A protein surface made of strands and their adjoining loops poses a double chemical problem. Its exposed backbone and polar side chains need new hydrogen-bond partners once water is displaced, while its aromatic rings need a complementary shape to rest against. Here the surface belongs to a GHMP kinase C-terminal domain-containing protein from unclassified Aenigmarchaeota, and the binder is a nanobody.

The target sequence, possibly one domain of the protein: MGGYLTPGKVSGGYCYVEVRSSGVLGVATAYLRESGFEFQMNGGGDSFFLTASNQAEVDRICGAIGERCARLGYRSMKNRKRKYH

The starting nanobody: QLQLQESGPGLVKPSETLSLTCTVSGGSVSSRGYNWSWIRQPPGKGLEWIGHIDHSGSTKYNPSLKNRVTISVDTSKNQFSLKLSSVTAADTAVYYCARFLNKGTGEFSRGQGTLVTVSS

The two are predicted to dock like this:
Amino acid sequence: MGGYLTPGKVSGGYCYVEVRSSGVLGVATAYLRESGFEFQMNGGGDSFFLTASNQAEVDRICGAIGERCARLGYRSMKNRKRKYH
Amino acid sequence: QLQLQESGPGLVKPSETLSLTCTVSGGSVSSRGYNWSWIRQPPGKGLEWIGHIDHSGSTKYNPSLKNRVTISVDTSKNQFSLKLSSVTAADTAVYYCARFLNKGTGEFSRGQGTLVTVSS
């Protein structure tokens, strides 16, 4: 299980990214809008497609979102003890 | 509202063609502004875009699939389909159909997915 976001492979100028919660999706969309990236959200609130040309760009974007999530106190998938809170 | 439902065989033999159909309800495959898309998720891996078709029949495919992909639309049945030829075990995945915007920011919709296993 990853941290806050799980990006797939970049393909055709897009990358599918799964998010672990609606809160993480909110951080992601705010970051993407502030930064001028195009994206499309799943209506169920668990994923988005990011417009991106290469994997390094996606990894940088997802890293920045994850870092913001951590600063805001969101729990990652790696913190399995969250179920006791 | 919009619903997407994948259908097709869950088991396909190596070297044969994987064939899936997406039935669309609550919307139309003839609508402008959308890419009617296939994506997949191999076990333990992230989602991979396969390709799409728009209202005009224009297609775009993932080049890593080496021209094995054909996507078509049947407007009379409000369906679009995937054929992936010459399959191997590497093509085992959960396959999803989806409606993406062709550009801009907004929402996409995805079906529940169907597992296709490539096995002898």

All structures and binding effects here are model predictions, so experiments might show otherwise. Residues are numbered sequentially along each chain, without an antibody numbering scheme. Each candidate makes one swap in the incumbent, the best binder so far, and is judged against it.

We begin with G106I in the binder's CDR3 loop, where the glycine forms backbone-to-backbone hydrogen bonds with target F39 and M41. Given this swap, predicted binding drops sharply. The model cannot place the candidate reliably, so there are no new contacts to read. Backbone pairing brings chains close together, probably too close for a branched side chain.

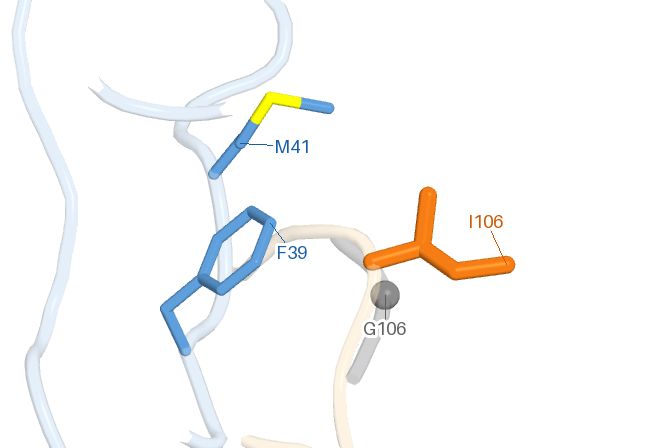
G106I is laid onto the incumbent's pose, with the old residue in gray, the new one in orange and target F39 and M41 in blue. Throughout, dashed lines are the polar contacts of just the one model drawn; the description keeps to bonds found in a majority of the models.

N102K, also in CDR3, replaces an asparagine that only grazes target Y14. The swap is predicted to be roughly neutral for affinity, and it is not kept. The lysine finds no lasting partner, which suggests that this position lies at the margin of the interface.

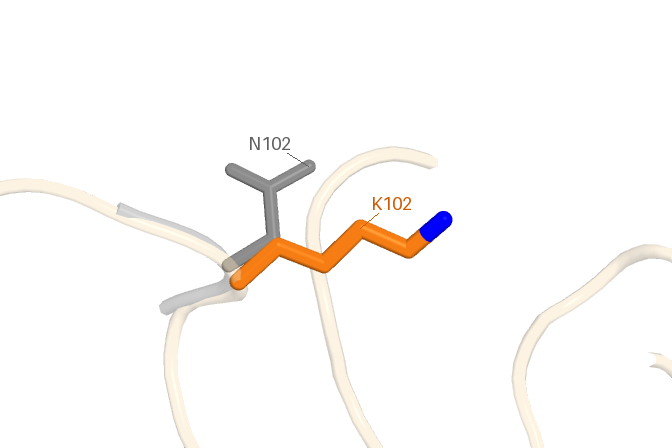
N102K is shown with no target residue near enough to draw.

T105L alters a CDR3 threonine that rests against target F39 and hydrogen-bonds to its backbone. For this candidate, modelled association is disfavored relative to the incumbent. Its placement on the target is uncertain. Leucine lacks the hydroxyl and also has a longer, differently branched shape, and this swap alone cannot separate those effects.

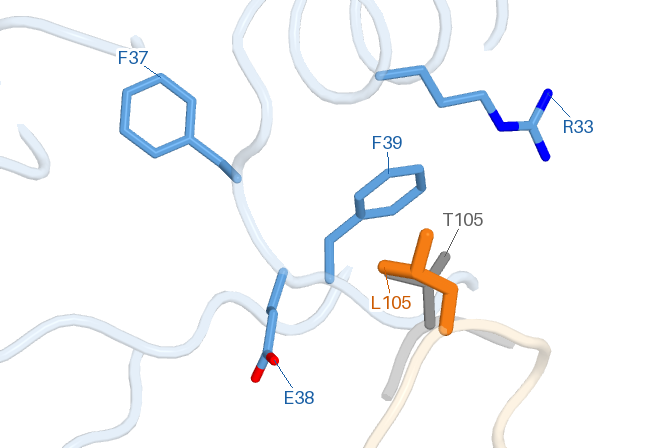
T105L appears with target R33, F37, E38 and F39.

G106L returns to the glycine paired with the backbone of target F39 and M41. Carrying leucine, the binder is expected to attach far less firmly. No dependable bound arrangement emerges. Leucine branches one carbon farther out than isoleucine, but that apparently offers little relief.

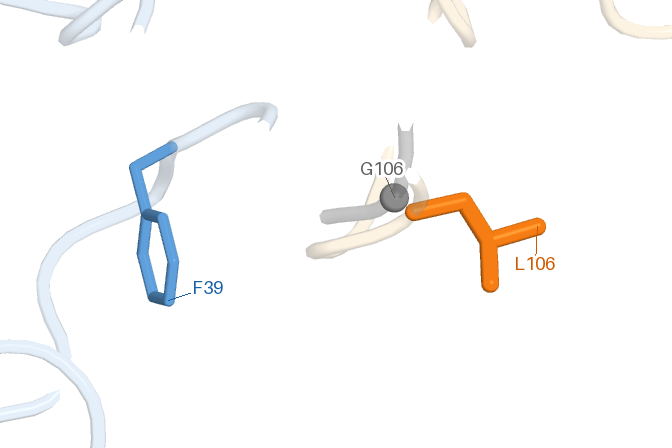
G106L is drawn beside target F39.

F108R changes a CDR3 phenylalanine that lies against target Y16, Q40, M41, N42, F48 and F49, with its backbone hydrogen-bonded to that of M41. Computed binding falls steeply, and the model settles on no clear complex. A flexible, charged side chain is probably a poor substitute for a ring in this partly aromatic hollow, since burying a charge is costly.

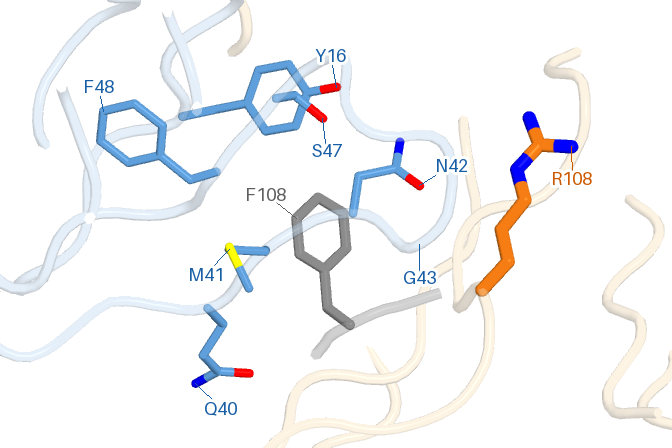
F108R is overlaid on the incumbent's pose among target residues including Y16, Q40, M41, N42 and F48.

F108H puts a different ring in place of the same phenylalanine, amid target Y16, F49 and their neighbors. The swap reduces predicted affinity, though less than arginine does. The bound geometry is again unresolved. Histidine stays flat and aromatic, but it is smaller and more polar, so it likely fills the hollow less well.

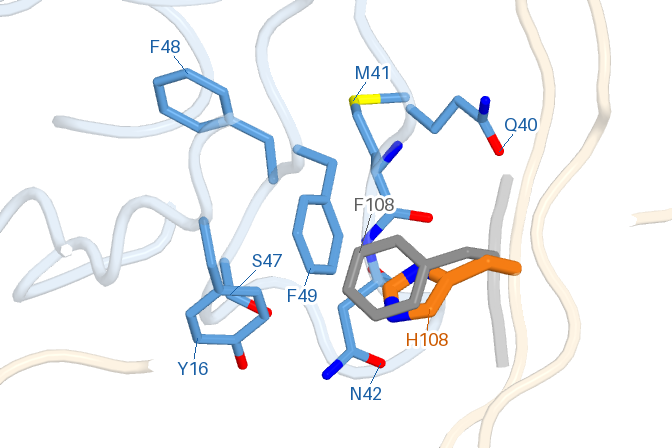
F108H is overlaid on the incumbent's pose near target residues including Y16, Q40, M41 and F49.

T105V exchanges the threonine's hydroxyl for a methyl group, at the position that contacts target F39 and bonds to its backbone. Predicted association is about on par with the incumbent, which stays. Valine loses the hydrogen bond but still leans on target F39. Elsewhere, binder I39, W49 and F100 gain contact with target Y16, Y14 and Q40, respectively. Set beside leucine, this suggests that compact shape matters more here than the hydroxyl, although the added contacts may also compensate.

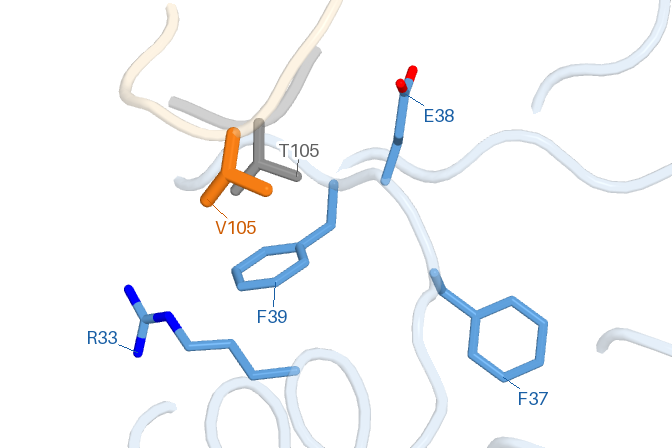
T105V appears with target R33, F37, E38 and F39.

G106V brings valine to the glycine that hydrogen-bonds with target F39 and M41. The binder is predicted to hold on much less firmly, and its position cannot be trusted. Even a short branched side chain seems to obstruct the backbone pairing.

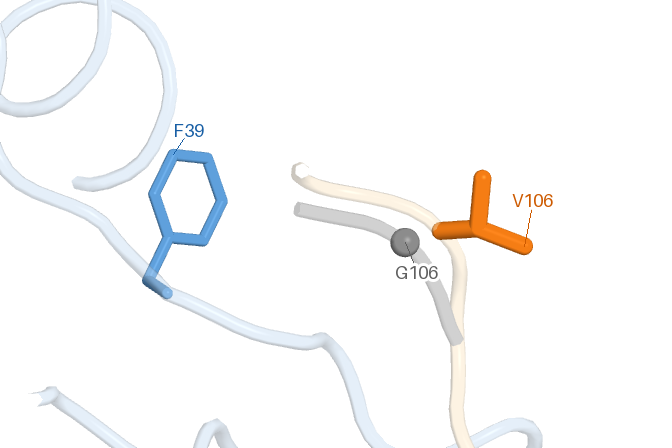
G106V is shown next to target F39.

G106T places a polar side chain at the same point of pairing with target F39 and M41. Modelled binding drops, again without a well-defined complex. The loss is milder than with the similarly shaped valine, perhaps because a hydroxyl is easier to accommodate near polar backbone groups.

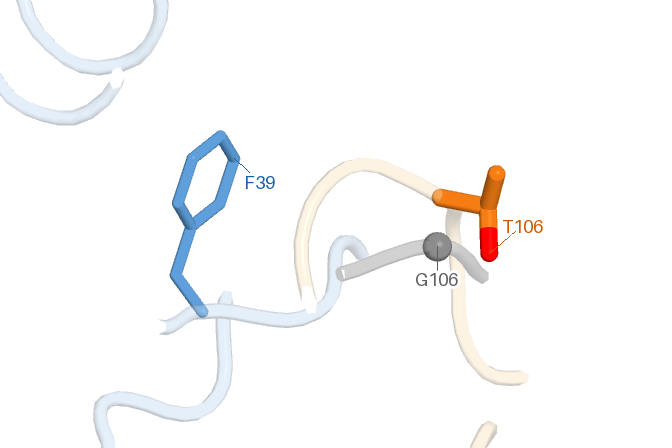
G106T is drawn with target F39.

G106R gives that glycine, the backbone partner of target F39 and M41, a long and flexible charged side chain. The swap greatly reduces computed affinity and leaves the binding mode undetermined. Since nonpolar, polar and charged replacements all lose ground, the likely requirement is glycine's small size or its unusual backbone freedom.

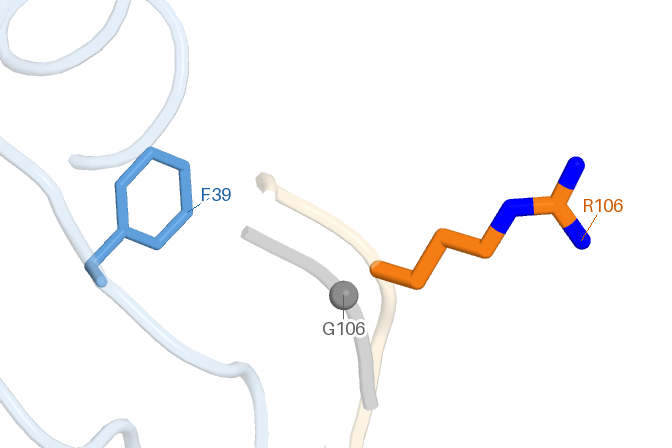
G106R appears beside target F39.

F108W enlarges the ring that sits among target Y16, Q40, M41, N42, F48 and F49. Predicted association is strongly favored over the incumbent, and this candidate takes its place. Tryptophan keeps the backbone bond to target M41 and the packing against Q40, M41, N42 and F49, but not against Y16 or F48. Binder N35 gains a hydrogen bond to target Y14, while binder R110 loses its bond to target Y16. The broader ring plausibly fills the hollow better, though the shifts elsewhere may contribute.

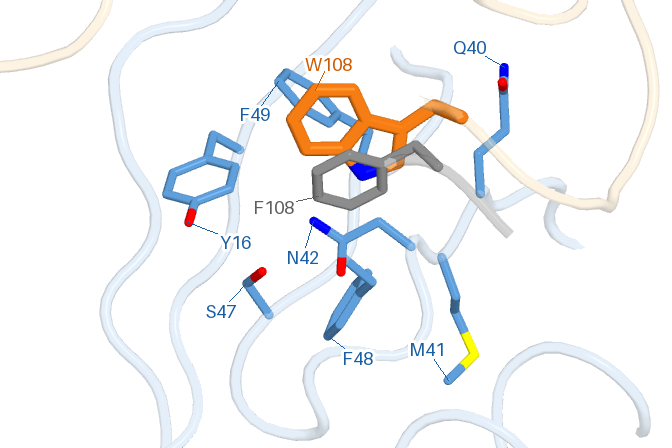
F108W is shown among target residues including Y16, Q40, M41, N42 and F49.

With W108 in place, N102K is tried again on the asparagine that brushes target Y14. Carrying lysine, the binder is expected to attach more firmly, and it becomes the incumbent. Lysine also only skims target Y14, so the contacts do not explain the gain. Note that one swap can rank differently in different backgrounds.

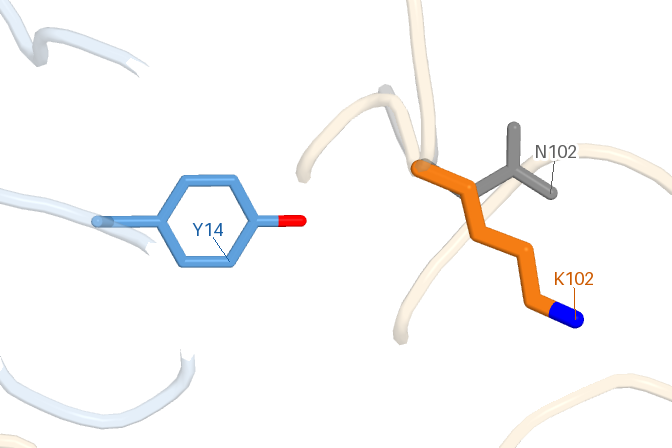
N102K is drawn near target Y14.

G104A adds a methyl group to a CDR3 glycine whose backbone hydrogen-bonds to target E38. Predicted binding drops a long way, and no reliable complex is found. Such a large response to so small an addition suggests either a very close approach or a loop conformation that alanine adopts poorly.

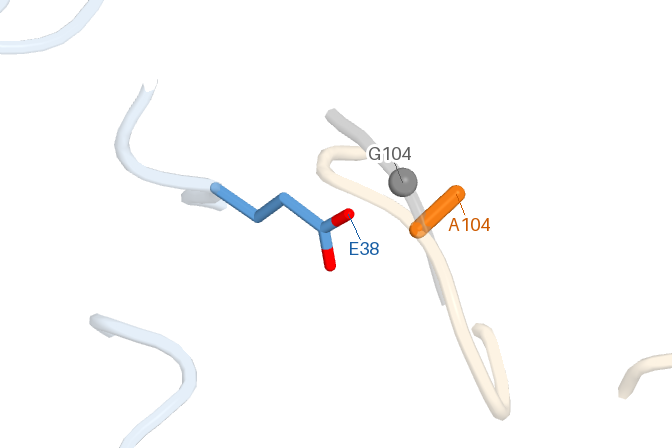
G104A is laid onto the incumbent's pose beside target E38.

E107Y replaces a CDR3 glutamate in marginal contact with target Q40 and M41. The swap leaves modelled affinity essentially unchanged and is not carried forward. Tyrosine does settle against target M41 and N42, but added contact need not mean added stability. Its benefit may be offset by the cost of displacing water or immobilizing the ring.

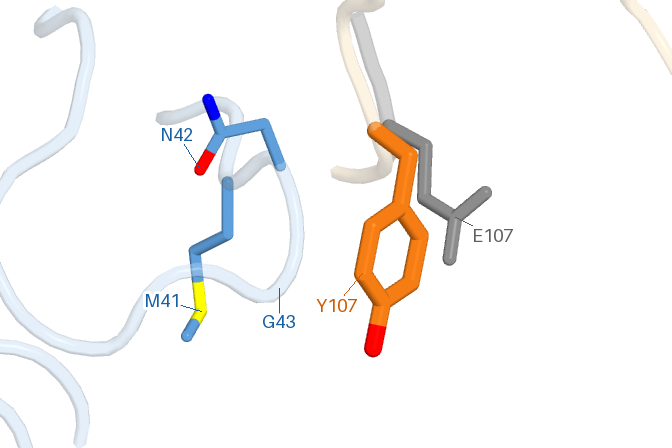
E107Y appears with target M41, N42 and G43.

N35Y takes us to CDR1, where the asparagine hydrogen-bonds to target Y14. For this candidate, computed association is heavily disfavored relative to the incumbent. The new tyrosine makes only glancing contact with target Y14. Binder N62 gains a hydrogen bond to target S11, and binder E107 now rests on target M41, but these apparently cannot make up for losing a compact polar partner for target Y14.

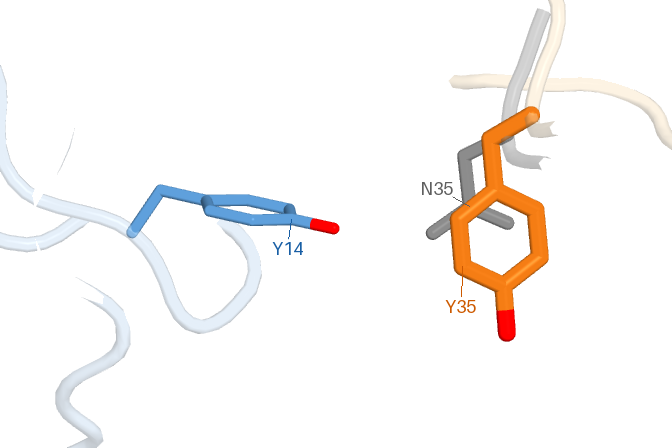
N35Y is shown beside target Y14.

F100L changes a CDR3 phenylalanine that lies against target Y14 and F49. With leucine, the binder is predicted to grip more firmly, and the swap joins N102K/F108W in the incumbent. Leucine keeps the same partners, and binder W108 now reaches target Y16. A smaller nonpolar residue may let the loop seat more snugly.

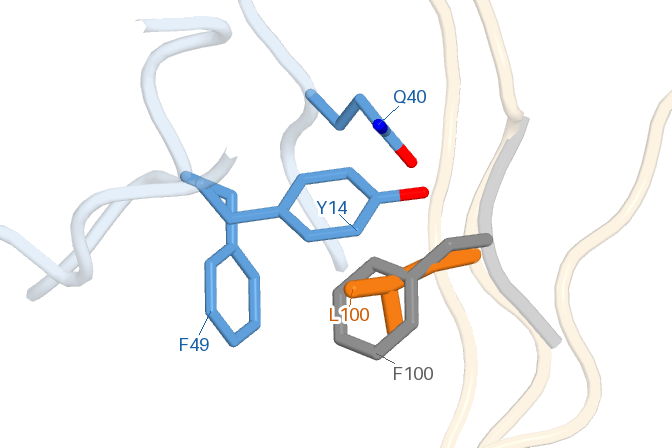
F100L is drawn with target Y14, Q40 and F49.

N35L replaces the CDR1 asparagine bonded to target Y14 with a nonpolar residue of similar size. Predicted binding falls markedly. Leucine packs against target Y14, but its side chain cannot hydrogen-bond. Together with the tyrosine result, this points to a well-placed polar group as the important feature.

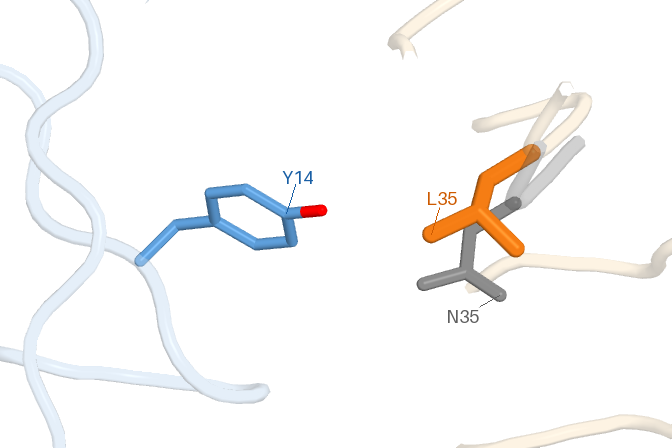
N35L appears next to target Y14.

L100R introduces a positive charge where the binder's leucine contacts target Y14 and F49. The swap severely reduces expected affinity, and the model offers no convincing placement. Arginine can stack on aromatic rings, but here the cost of stripping water from its charge probably dominates, a cost that neither leucine nor phenylalanine pays.

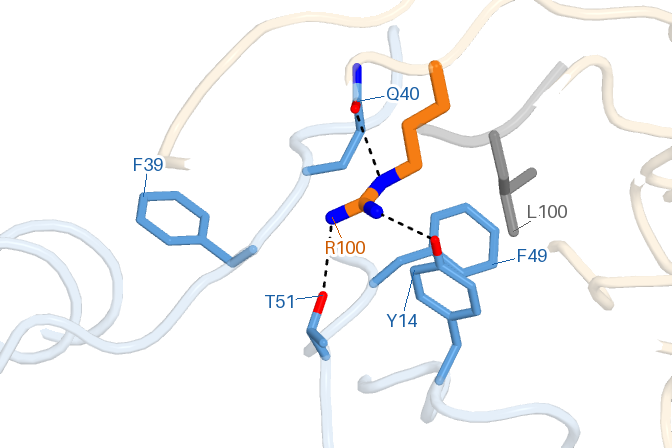
L100R is shown with target Y14, F39, Q40, F49 and T51.

The best design overall carries F100L/N102K/F108W. It is predicted to bind far better than the starting nanobody, and its interface is modelled with confidence.

Its sequence: QLQLQESGPGLVKPSETLSLTCTVSGGSVSSRGYNWSWIRQPPGKGLEWIGHIDHSGSTKYNPSLKNRVTISVDTSKNQFSLKLSSVTAADTAVYYCARLLKKGTGEWSRGQGTLVTVSS

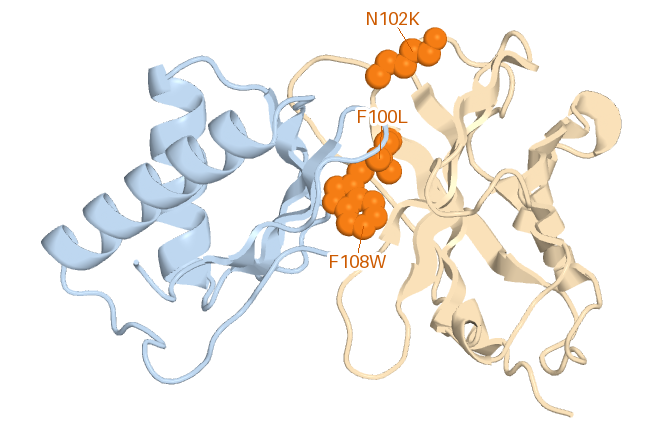
The whole complex shows the target in pale blue and the binder in pale orange, with the F100L/N102K/F108W side chains as orange spheres.

For this target, the predictions favor a CDR3 that lies backbone to backbone with the stretch from target E38 to M41. Binder G104 and G106 hydrogen-bond there and are best left as glycine. Between them, position 105 suits a compact threonine or valine against target F39. Binder L101 adds backbone bonds to target Y14 and Q40, while framework L47 covers target Y16 and framework W49 covers target S11 and G12, though no swap tests these positions.

Around that pairing, the predictions favor a large aromatic ring at binder 108, with tryptophan the best tried, and a moderately sized nonpolar residue such as leucine at 100, against target Y14 and F49. They also favor asparagine at binder 35, hydrogen-bonded to target Y14. Lysine at binder 102 helps in the W108 background for unclear reasons, and 107 accepts glutamate or tyrosine. The changes to avoid in the binder are added side chains at 104 or 106, leucine's extra bulk at 105, arginine at 100 or 108, a small polar ring at 108, and loss of the hydrogen bond at 35.